Q: The target is a SnoaL-like domain-containing protein from Micrococcaceae, and the binder is a minibinder of 63 residues. Here are both chains.
Target sequence: MAIRIITEPNCGNAPRHEITRRFAVALASADTSELELLVSPDAEWDILGKLSCRGIPAIIESAGLSPASVELRVLSVITHGREASIDGEVLYENGHVMNFCHVVRFANAAKTAAITRIRTYQASSNR
Starting binder sequence: MSIIERIRRRARGVSAAELAEQARVLLEDDEGALSALSERAQRYAYILADFYSRDELREIAAQ

Co-folded model of the target and the binder:
């Protein structure tokens, strides 16, 4: 089942915004092929207050431990230079909702630069 | 399909026995036991705790 993507108005369509959205979708979906296209093989992923991991195998493994995602709502995307942030919420097949913010850093300013670092802030919606 | 089977479809390198063990450690509510786990095992435990209810963790642990 394909994940439903909902983007709030005015999140922008610049190339770097699009890549950042694709990354959030790929991470929520545990999409190996897409993550390998977007993320450096030696990238680091830090989930604040929880853990960190290095390398695409560990990132994919960690992303796959969640329930399957059914909907990703993108609230904002902000990009500047080599950095971007995307925040929103994921609805999972078990009814769980996770609010997230991913702050990512690209290897350089080129449009094709891979993501080399991900910092994630996340919180469950307990209602 | 069981929760472990759903996880293993998405994360193929994950052991069912390892998932069950981490769920059991979480259900014990013993921070010292969590701290003593390897870095990989702690990663599994913290992710499971964020995403699954205690009833779901009991299901995983029973596998």
């Amino acid at each position: 089942m394909a994940i439903r993507i909902i983007t709030e108005p005015n999140c922008g369509n610049a190339p770097r915004h699009e890549i950042t959205r694709r990354f959030a979708v790929a991470l929520a979906s545990a999409d190996t092929s897409e993550l390998e296209l977007l993320v450096s093989p030696d990238a680091e992923w830090d989930i604040l207050g929880k853990l960190s991991c290095r390398g695409i195998p560990a990132i994919i493994e960690s992303a796959g431990l969640s329930p399957a995602s059914v909907e990703l709502r993108v609230l904002s995307v902000i990009t500047h230079g080599r950095e971007a942030s995307i925040d929103g919420e994921v609805l999972y097949e078990n009814g769980h909702v996770m609010n997230f913010c991913h702050v990512v850093r690209f290897a350089n300013a080129a449009k094709t630069a891979a993501i080399t670092r991900i910092r994630t802030y996340q919180a469950s919606s307990n209602r | 399909m069981s929760i472990i089977e759903r996880i293993r479809r998405r994360a193929r390198g994950v052991s069912a026995a390892e998932l069950a063990e981490q769920a059991r450690v979480l259900l014990e509510d013993d921070e010292g036991a969590l701290s003593a786990l390897s870095e990989r095992a702690q990663r599994y435990a913290y992710i499971l705790a964020d995403f699954y209810s205690r009833d779901e963790l009991r299901e995983i642990a029973a596998q």
How does the starting design sit on the target?

A: It uses helix 1, the loop after it, helix 4 and the start of helix 5. Every pose and every effect on binding described here is computed by a structure prediction model that scores the interface; none is measured. In the model, the binder's Ile7, Val14 and Ile47 gather around the target's Leu65, while Tyr46 lies over target Lys50 and Leu51. Phe51 and Tyr52 cover target Ser66 and Pro67. Charge pairs surround this greasy centre: binder Arg6 with target Glu93, binder Arg40 and Arg43 with target Glu61, and binder Asp50 with target Lys50. Binder Glu56 hydrogen-bonds to target Asn94. This design is the first template, and a replacement is carried forward only if it improves on the template of its round.

Q: The first round tries Tyr52Arg, in the loop after helix 4. What happens?

A: Predicted binding is sharply reduced, so Tyr52 stays. Its side chain hydrogen-bonds to the backbone of target Leu65 and Ser66 and rests against Ser66 and Pro67. The model cannot place the arginine with any confidence. Probably a flexible, charged chain is a poor substitute for an aromatic ring beside proline.

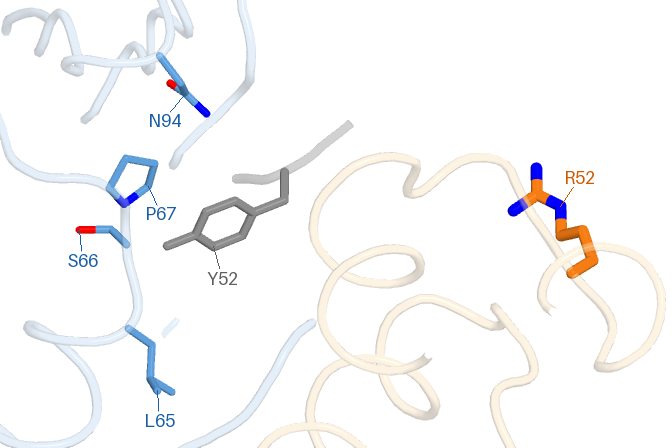
Tyr52Arg laid onto the earlier design's pose, with the old side chain gray, the new one orange and target residues Leu65, Ser66, Pro67 and Asn94 blue. The close-ups each come from a single predicted structure, whose polar contacts are dashed; only those that persist from model to model count as bonds in the text.

Q: Next comes Val14Tyr, in the loop after helix 1. Does the larger side chain help?

A: It comes out behind in the prediction, and valine is kept. Val14 is a small greasy contact for target Glu61 and Leu65. Tyrosine has no reliable position in the model, perhaps because it is too bulky for the space valine fills.

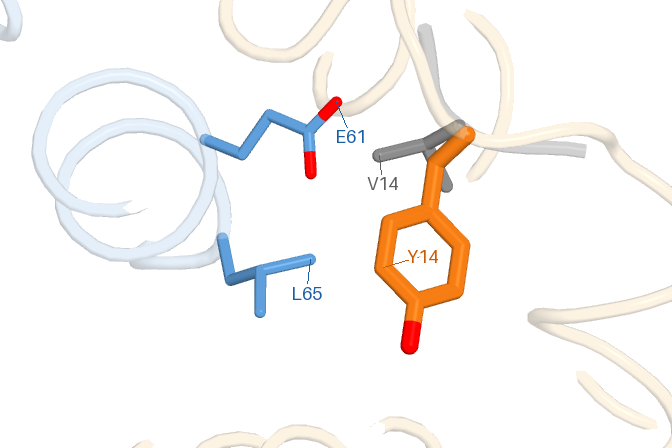
Close-up of Val14Tyr, with target residues Glu61 and Leu65.

Q: Leu48Phe is on helix 4, at a position with no steady target contact. What does the ring do?

A: Predicted binding is unchanged, so the template stays as it is. Phe48 only grazes target Leu65. Nearby, binder Phe51 picks up a contact with target His96, but this brings no predicted gain. The likely reason is that position 48 sits too far to the side for a larger greasy group to matter.

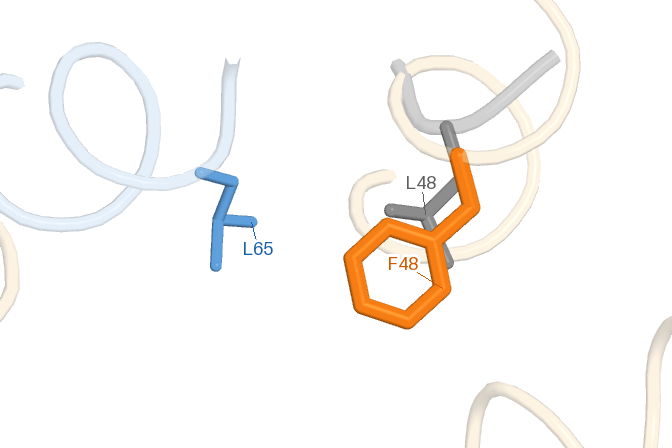
Close-up of Leu48Phe, with target residue Leu65.

Q: Gly13Thr changes the loop between helices 1 and 2. Glycine has no side chain, so what does threonine do there?

A: It is predicted to be advantageous, and Thr13 joins the template. Gly13 makes only a marginal contact with target Glu61, whereas Thr13 hydrogen-bonds to it. A small polar side chain plausibly suits this acidic residue, which also pairs with the binder's arginines.

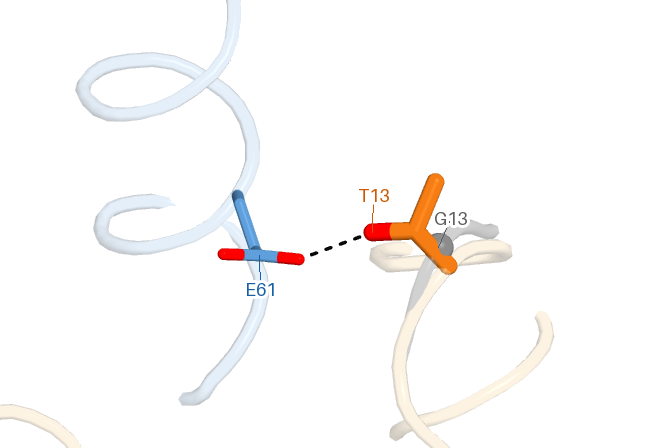
Close-up of Gly13Thr, with target residue Glu61.

Q: With Thr13 in place, the next round tests Phe51Tyr on helix 4. What does the added hydroxyl change?

A: On its own, this replacement is predicted to be tolerated, with no clear gain, so Phe51 remains. In the template, Phe51 touches target Ser66, Pro67, Tyr92, His96 and Met98. Tyr51 keeps all of these except His96, and the backbone hydrogen bond at position 51 moves from target Asn94 to His96. The backbone of binder Asp50 gains a hydrogen bond to target Ser124. Against that, Arg10 loses its contact with target Ala68, and Arg43 loses its salt bridge to Glu61 and its hydrogen bond to Ser62. These gains and losses may roughly cancel.

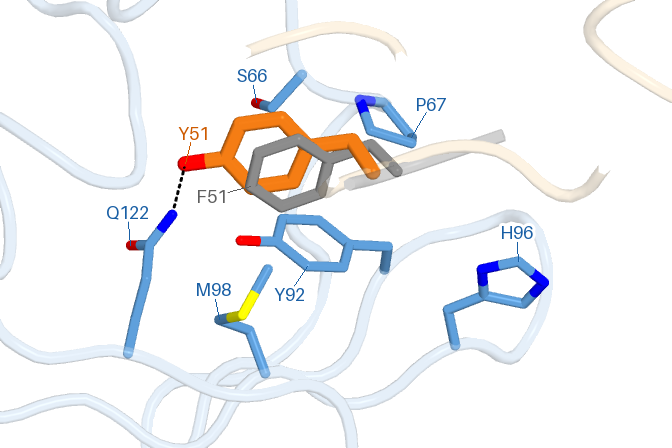
Close-up of Phe51Tyr, with target residues Ser66, Pro67, Tyr92, His96, Met98 and Gln122.

Q: Now two arginines change together: Arg10Met on helix 1 and Arg40Met on helix 4. Can methionine stand in for them?

A: The pair is predicted to be strongly damaging, and both arginines stay. Arg10 lies along target Gly64, Pro67 and Ala68 and hydrogen-bonds to the backbone of Ser66, while Arg40 forms a salt bridge with target Glu61. Neither methionine settles into a dependable pose. Methionine has no charge to offer Glu61 and cannot replace the hydrogen bond, which probably explains the loss, though the round cannot show which change costs more.

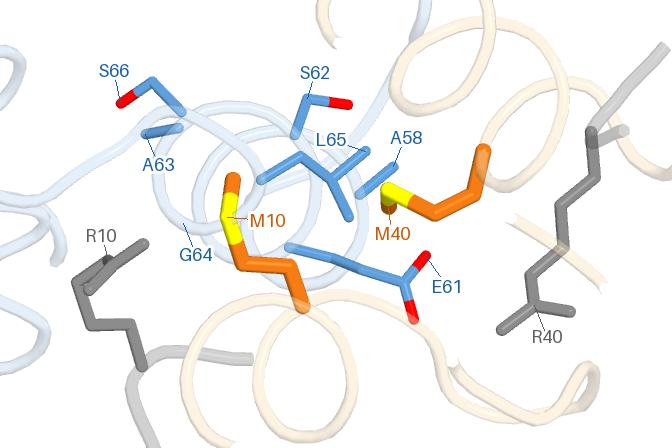
Arg10Met and Arg40Met laid onto the earlier design's pose, with target residues Ala58, Glu61, Ser62, Ala63, Gly64, Leu65 and Ser66.

Q: Phe51Tyr returns, this time with Gln22Ala on helix 2. Does the partner matter?

A: The pair clearly outperforms the template in silico, by a large margin, and both replacements are carried forward. Residue 22 has no steady target contact as glutamine or as alanine. Tyr51 rests on target Ser66, Pro67, Tyr92 and Met98, and its backbone hydrogen bond to Asn94 is kept. The contacts do not account for so large a gain. Phe51Tyr alone gave no clear change, but Gln22Ala has not been tried alone, so the credit belongs to the pair.

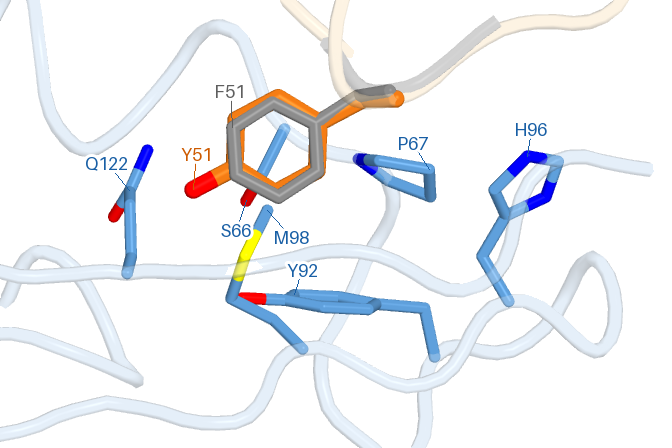
Close-up of Phe51Tyr from the paired round, with target residues Ser66, Pro67, Tyr92, His96, Met98 and Gln122.

Q: Tyr46Ile is on helix 4, where the template's tyrosine lies against target Lys50. What does isoleucine do?

A: Predicted binding is improved, and Ile46 enters the template. Isoleucine keeps the contact with Lys50 and also touches target Leu51. A compact greasy side chain probably suits Leu51 and the carbon-rich part of the lysine.

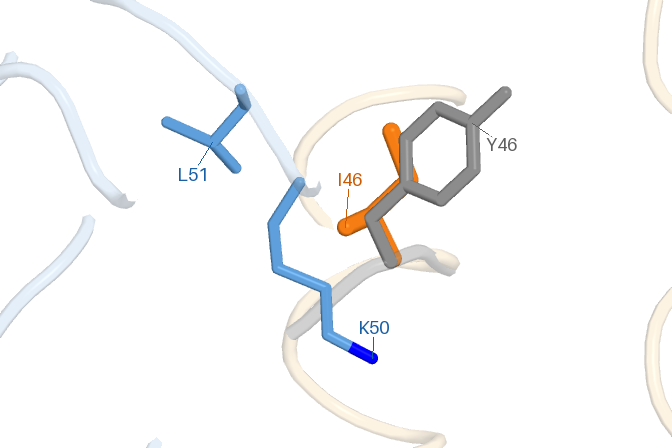
Close-up of Tyr46Ile, with target residues Lys50 and Leu51.

Q: Glu28Asn removes a negative charge from helix 2. Is that felt at the interface?

A: Predicted binding holds level, and Glu28 stays. Neither side chain has a steady contact with the target, so the lost charge probably has little to act on there.

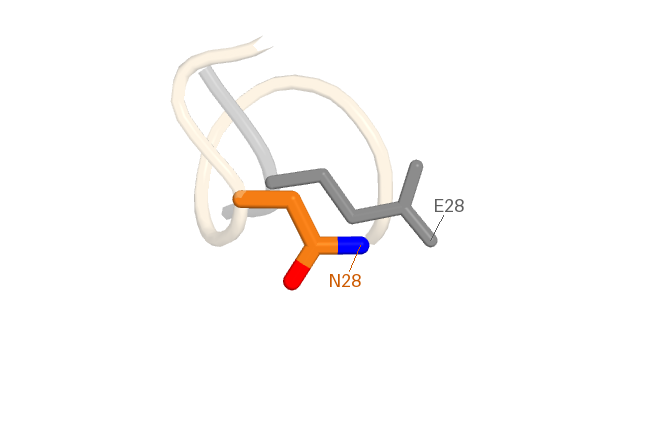
Close-up of Glu28Asn, with no target residue close enough to be drawn.

Q: What about Asp29Gly, in the loop just after helix 2?

A: This one is also predicted to be tolerated, without a gain, so Asp29 remains. The position has no steady target contact before or after. Glycine can loosen a loop, but any such effect does not show in the prediction.

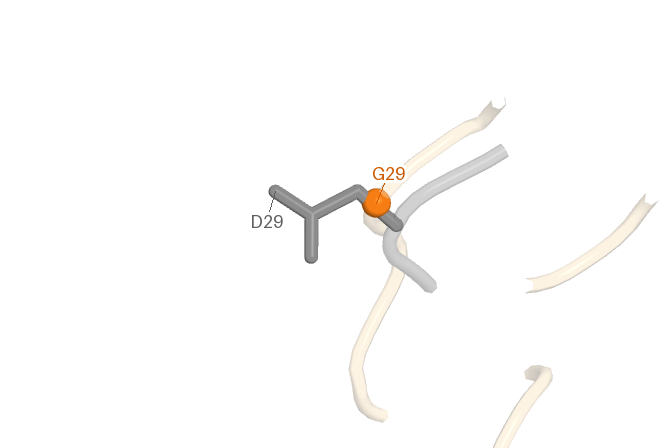
Close-up of Asp29Gly, with no target residue close enough to be drawn.

Q: Leu26Ile swaps one greasy side chain for another on helix 2. Does its shape matter?

A: Not noticeably: the variant matches the template in the prediction, and Leu26 is kept. Neither residue steadily meets the target, and the two are alike in size and polarity, so a neutral result is unsurprising.

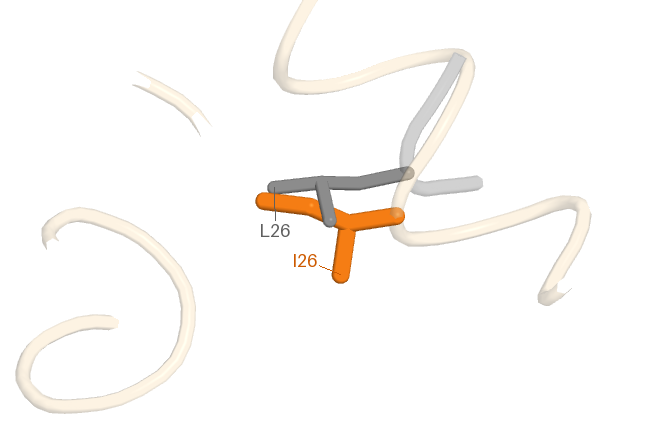
Close-up of Leu26Ile, with no target residue close enough to be drawn.

Q: The next round pairs Ala33Gly on helix 3 with Arg58Glu on helix 5. The second reverses a charge, so does binding shift?

A: The pair leaves predicted binding about where it was, and the template keeps Ala33 and Arg58. Neither position has a steady target contact with either residue. The reversed charge at 58 probably lies too far from the target to count for much, though a paired test could hide small opposing effects.

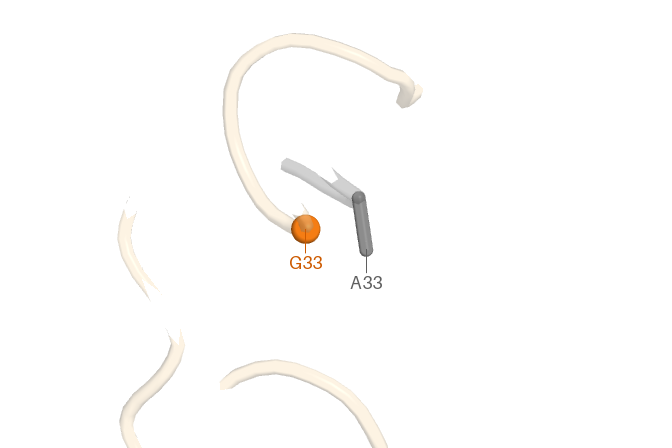
Close-up of Ala33Gly, with no target residue close enough to be drawn.

Q: Val25Ile on helix 2 is combined with Tyr44Met on helix 4. Tyr44 touches the target, so what follows?

A: Predicted binding is essentially unchanged, and neither replacement is kept. Residue 25 has no steady target contact. Tyr44 hydrogen-bonds to target Glu61 and lies against Glu61 and Leu65; Met44 keeps only Leu65. Elsewhere, binder Arg10 gains contact with target Gly64, Arg40 with Glu61 and Arg43 with Cys53. Val14 and Tyr52 lose contact with Leu65, and Asp50 loses its hydrogen bond to Gln122. Methionine's greasy chain may partly make up for the lost polar contact, but the pairing leaves that uncertain.

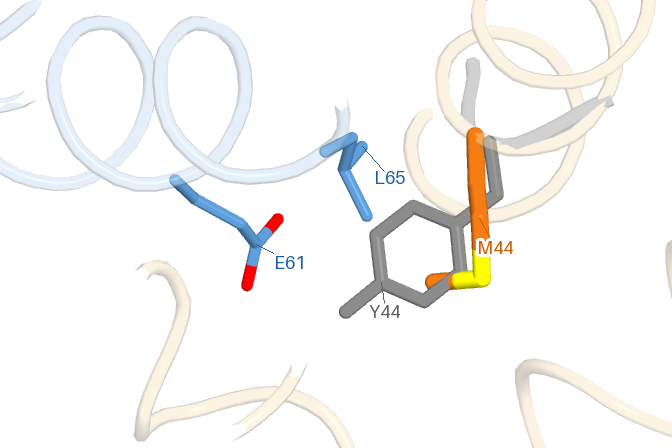
Close-up of Tyr44Met, with target residues Glu61 and Leu65.

Q: Arg24Lys keeps the positive charge on helix 2. Does the prediction notice?

A: It sees no clear difference, so Arg24 stays. Neither side chain steadily reaches the target, and the charge is the same, which fits a neutral result.

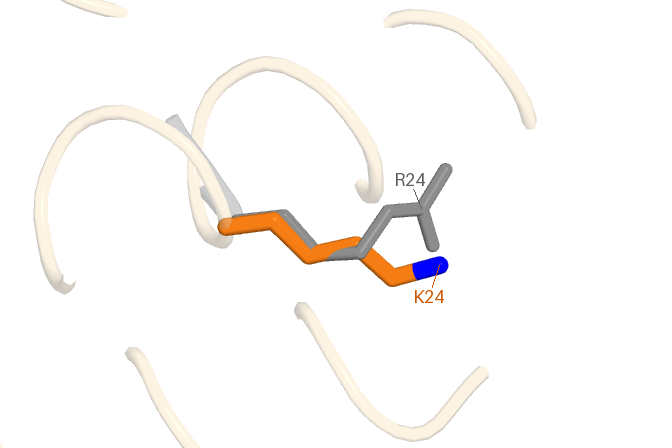
Close-up of Arg24Lys, with no target residue close enough to be drawn.

Q: Position 51 comes up again, now as Tyr51Ile. Can an aliphatic side chain do the job?

A: It underperforms in silico, and Tyr51 is retained. Ile51 still touches target Ser66, Pro67, Tyr92 and Met98, adds His96, and keeps the backbone hydrogen bond to Asn94. Nearby, binder Tyr52 loses its hydrogen bond to the backbone of Ser66. The contact list at 51 itself does not explain the drop; the loss of an aromatic ring next to proline and tyrosine may.

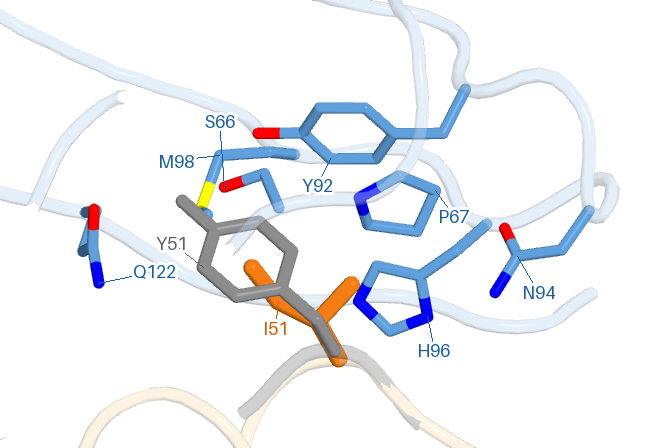
Close-up of Tyr51Ile, with target residues Ser66, Pro67, Tyr92, Asn94, His96, Met98 and Gln122.

Q: Arg24Lys and Asp29Gly are now made together. Do they add up to anything?

A: Together they are as neutral in the prediction as each is alone, and the template keeps Arg24 and Asp29. Neither position gains a steady target contact, so there is no sign that the two reinforce each other at the interface.

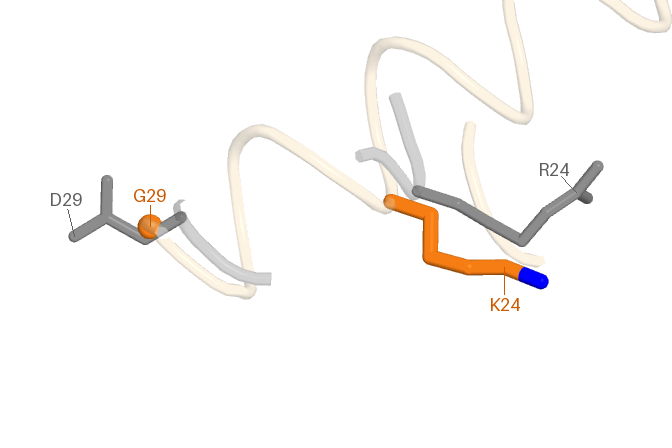
Close-up of Arg24Lys and Asp29Gly, with no target residue close enough to be drawn.

Q: Ile7Leu, on helix 1, trades one greasy side chain for another of the same size, this time at the interface. Is it equivalent?

A: No, it comes out behind in the prediction, and Ile7 stays. Both residues rest on target Leu65, but with Leu7 the binder's Tyr52 loses its own contact with Leu65. Since size and polarity hardly change, the difference in side-chain shape is the likely cause.

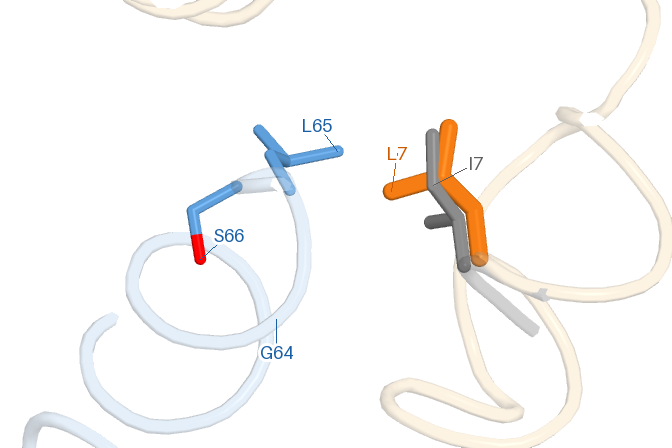
Close-up of Ile7Leu, with target residues Gly64, Leu65 and Ser66.

Q: Glu56Thr is on helix 5, near target Asn94. Can threonine take over from glutamate?

A: Predicted binding is reduced, and Glu56 is kept. Glutamate hydrogen-bonds to Asn94 and lies against it, while threonine makes no steady target contact. Binder Asp50 gains a contact with target Lys50, which does not make up the difference. Threonine is probably too short to reach Asn94.

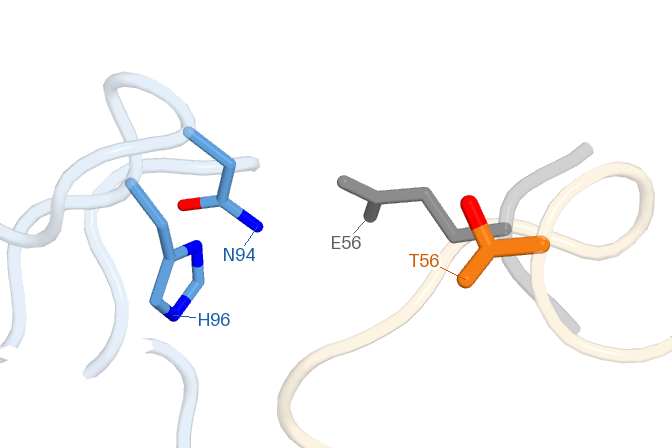
Close-up of Glu56Thr, with target residues Asn94 and His96.

Q: Which design is the best overall, then?

A: It is the template that now carries Thr13, Ala22, Ile46 and Tyr51, and its predicted binding is far better than the starting design's.
Final binder sequence: MSIIERIRRRARTVSAAELAEAARVLLEDDEGALSALSERAQRYAIILADYYSRDELREIAAQ

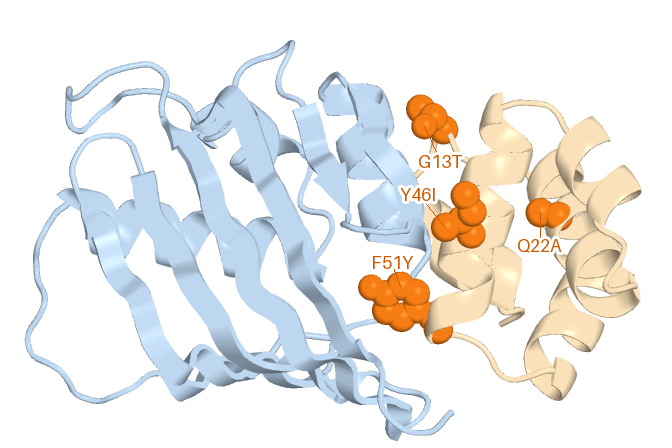
The whole final complex, target pale blue and binder pale orange, with the side chains that differ from the start as orange spheres.

Q: What does this target want from a binder?

A: The predictions favor a greasy centre framed by well-placed polar and charged groups. Around target Leu65, they favor isoleucine at 7 over leucine and valine at 14 over tyrosine. At 46, isoleucine does better than tyrosine against target Lys50 and Leu51. Beside target Ser66 and Pro67, position 52 needs its tyrosine rather than arginine. An aromatic residue looks best at 51: isoleucine is worse than tyrosine, while tyrosine shows a clear advantage over phenylalanine only alongside Ala22.

Target Glu61 calls for positive or hydrogen-bonding partners. Thr13 helps, and Arg40 pairs with it directly. Replacing Arg40 and Arg10 together with methionine is very costly, though their separate shares are unknown. Tyr44 also bonds to Glu61, yet methionine there appears tolerable, at least with Ile25. At 56, glutamate is favored over threonine for reaching target Asn94.

What to avoid is bulk in the tight spot at 14, and uncharged or short side chains where a charged one makes the contact. The tested changes at 24, 26, 28 and 29, away from the target, barely move the prediction, nor does the pair at 33 and 58. Such positions offer freedom for other design goals, with one caution: Gln22Ala also lies away from the target, yet it belongs to the pair that brings a large predicted gain.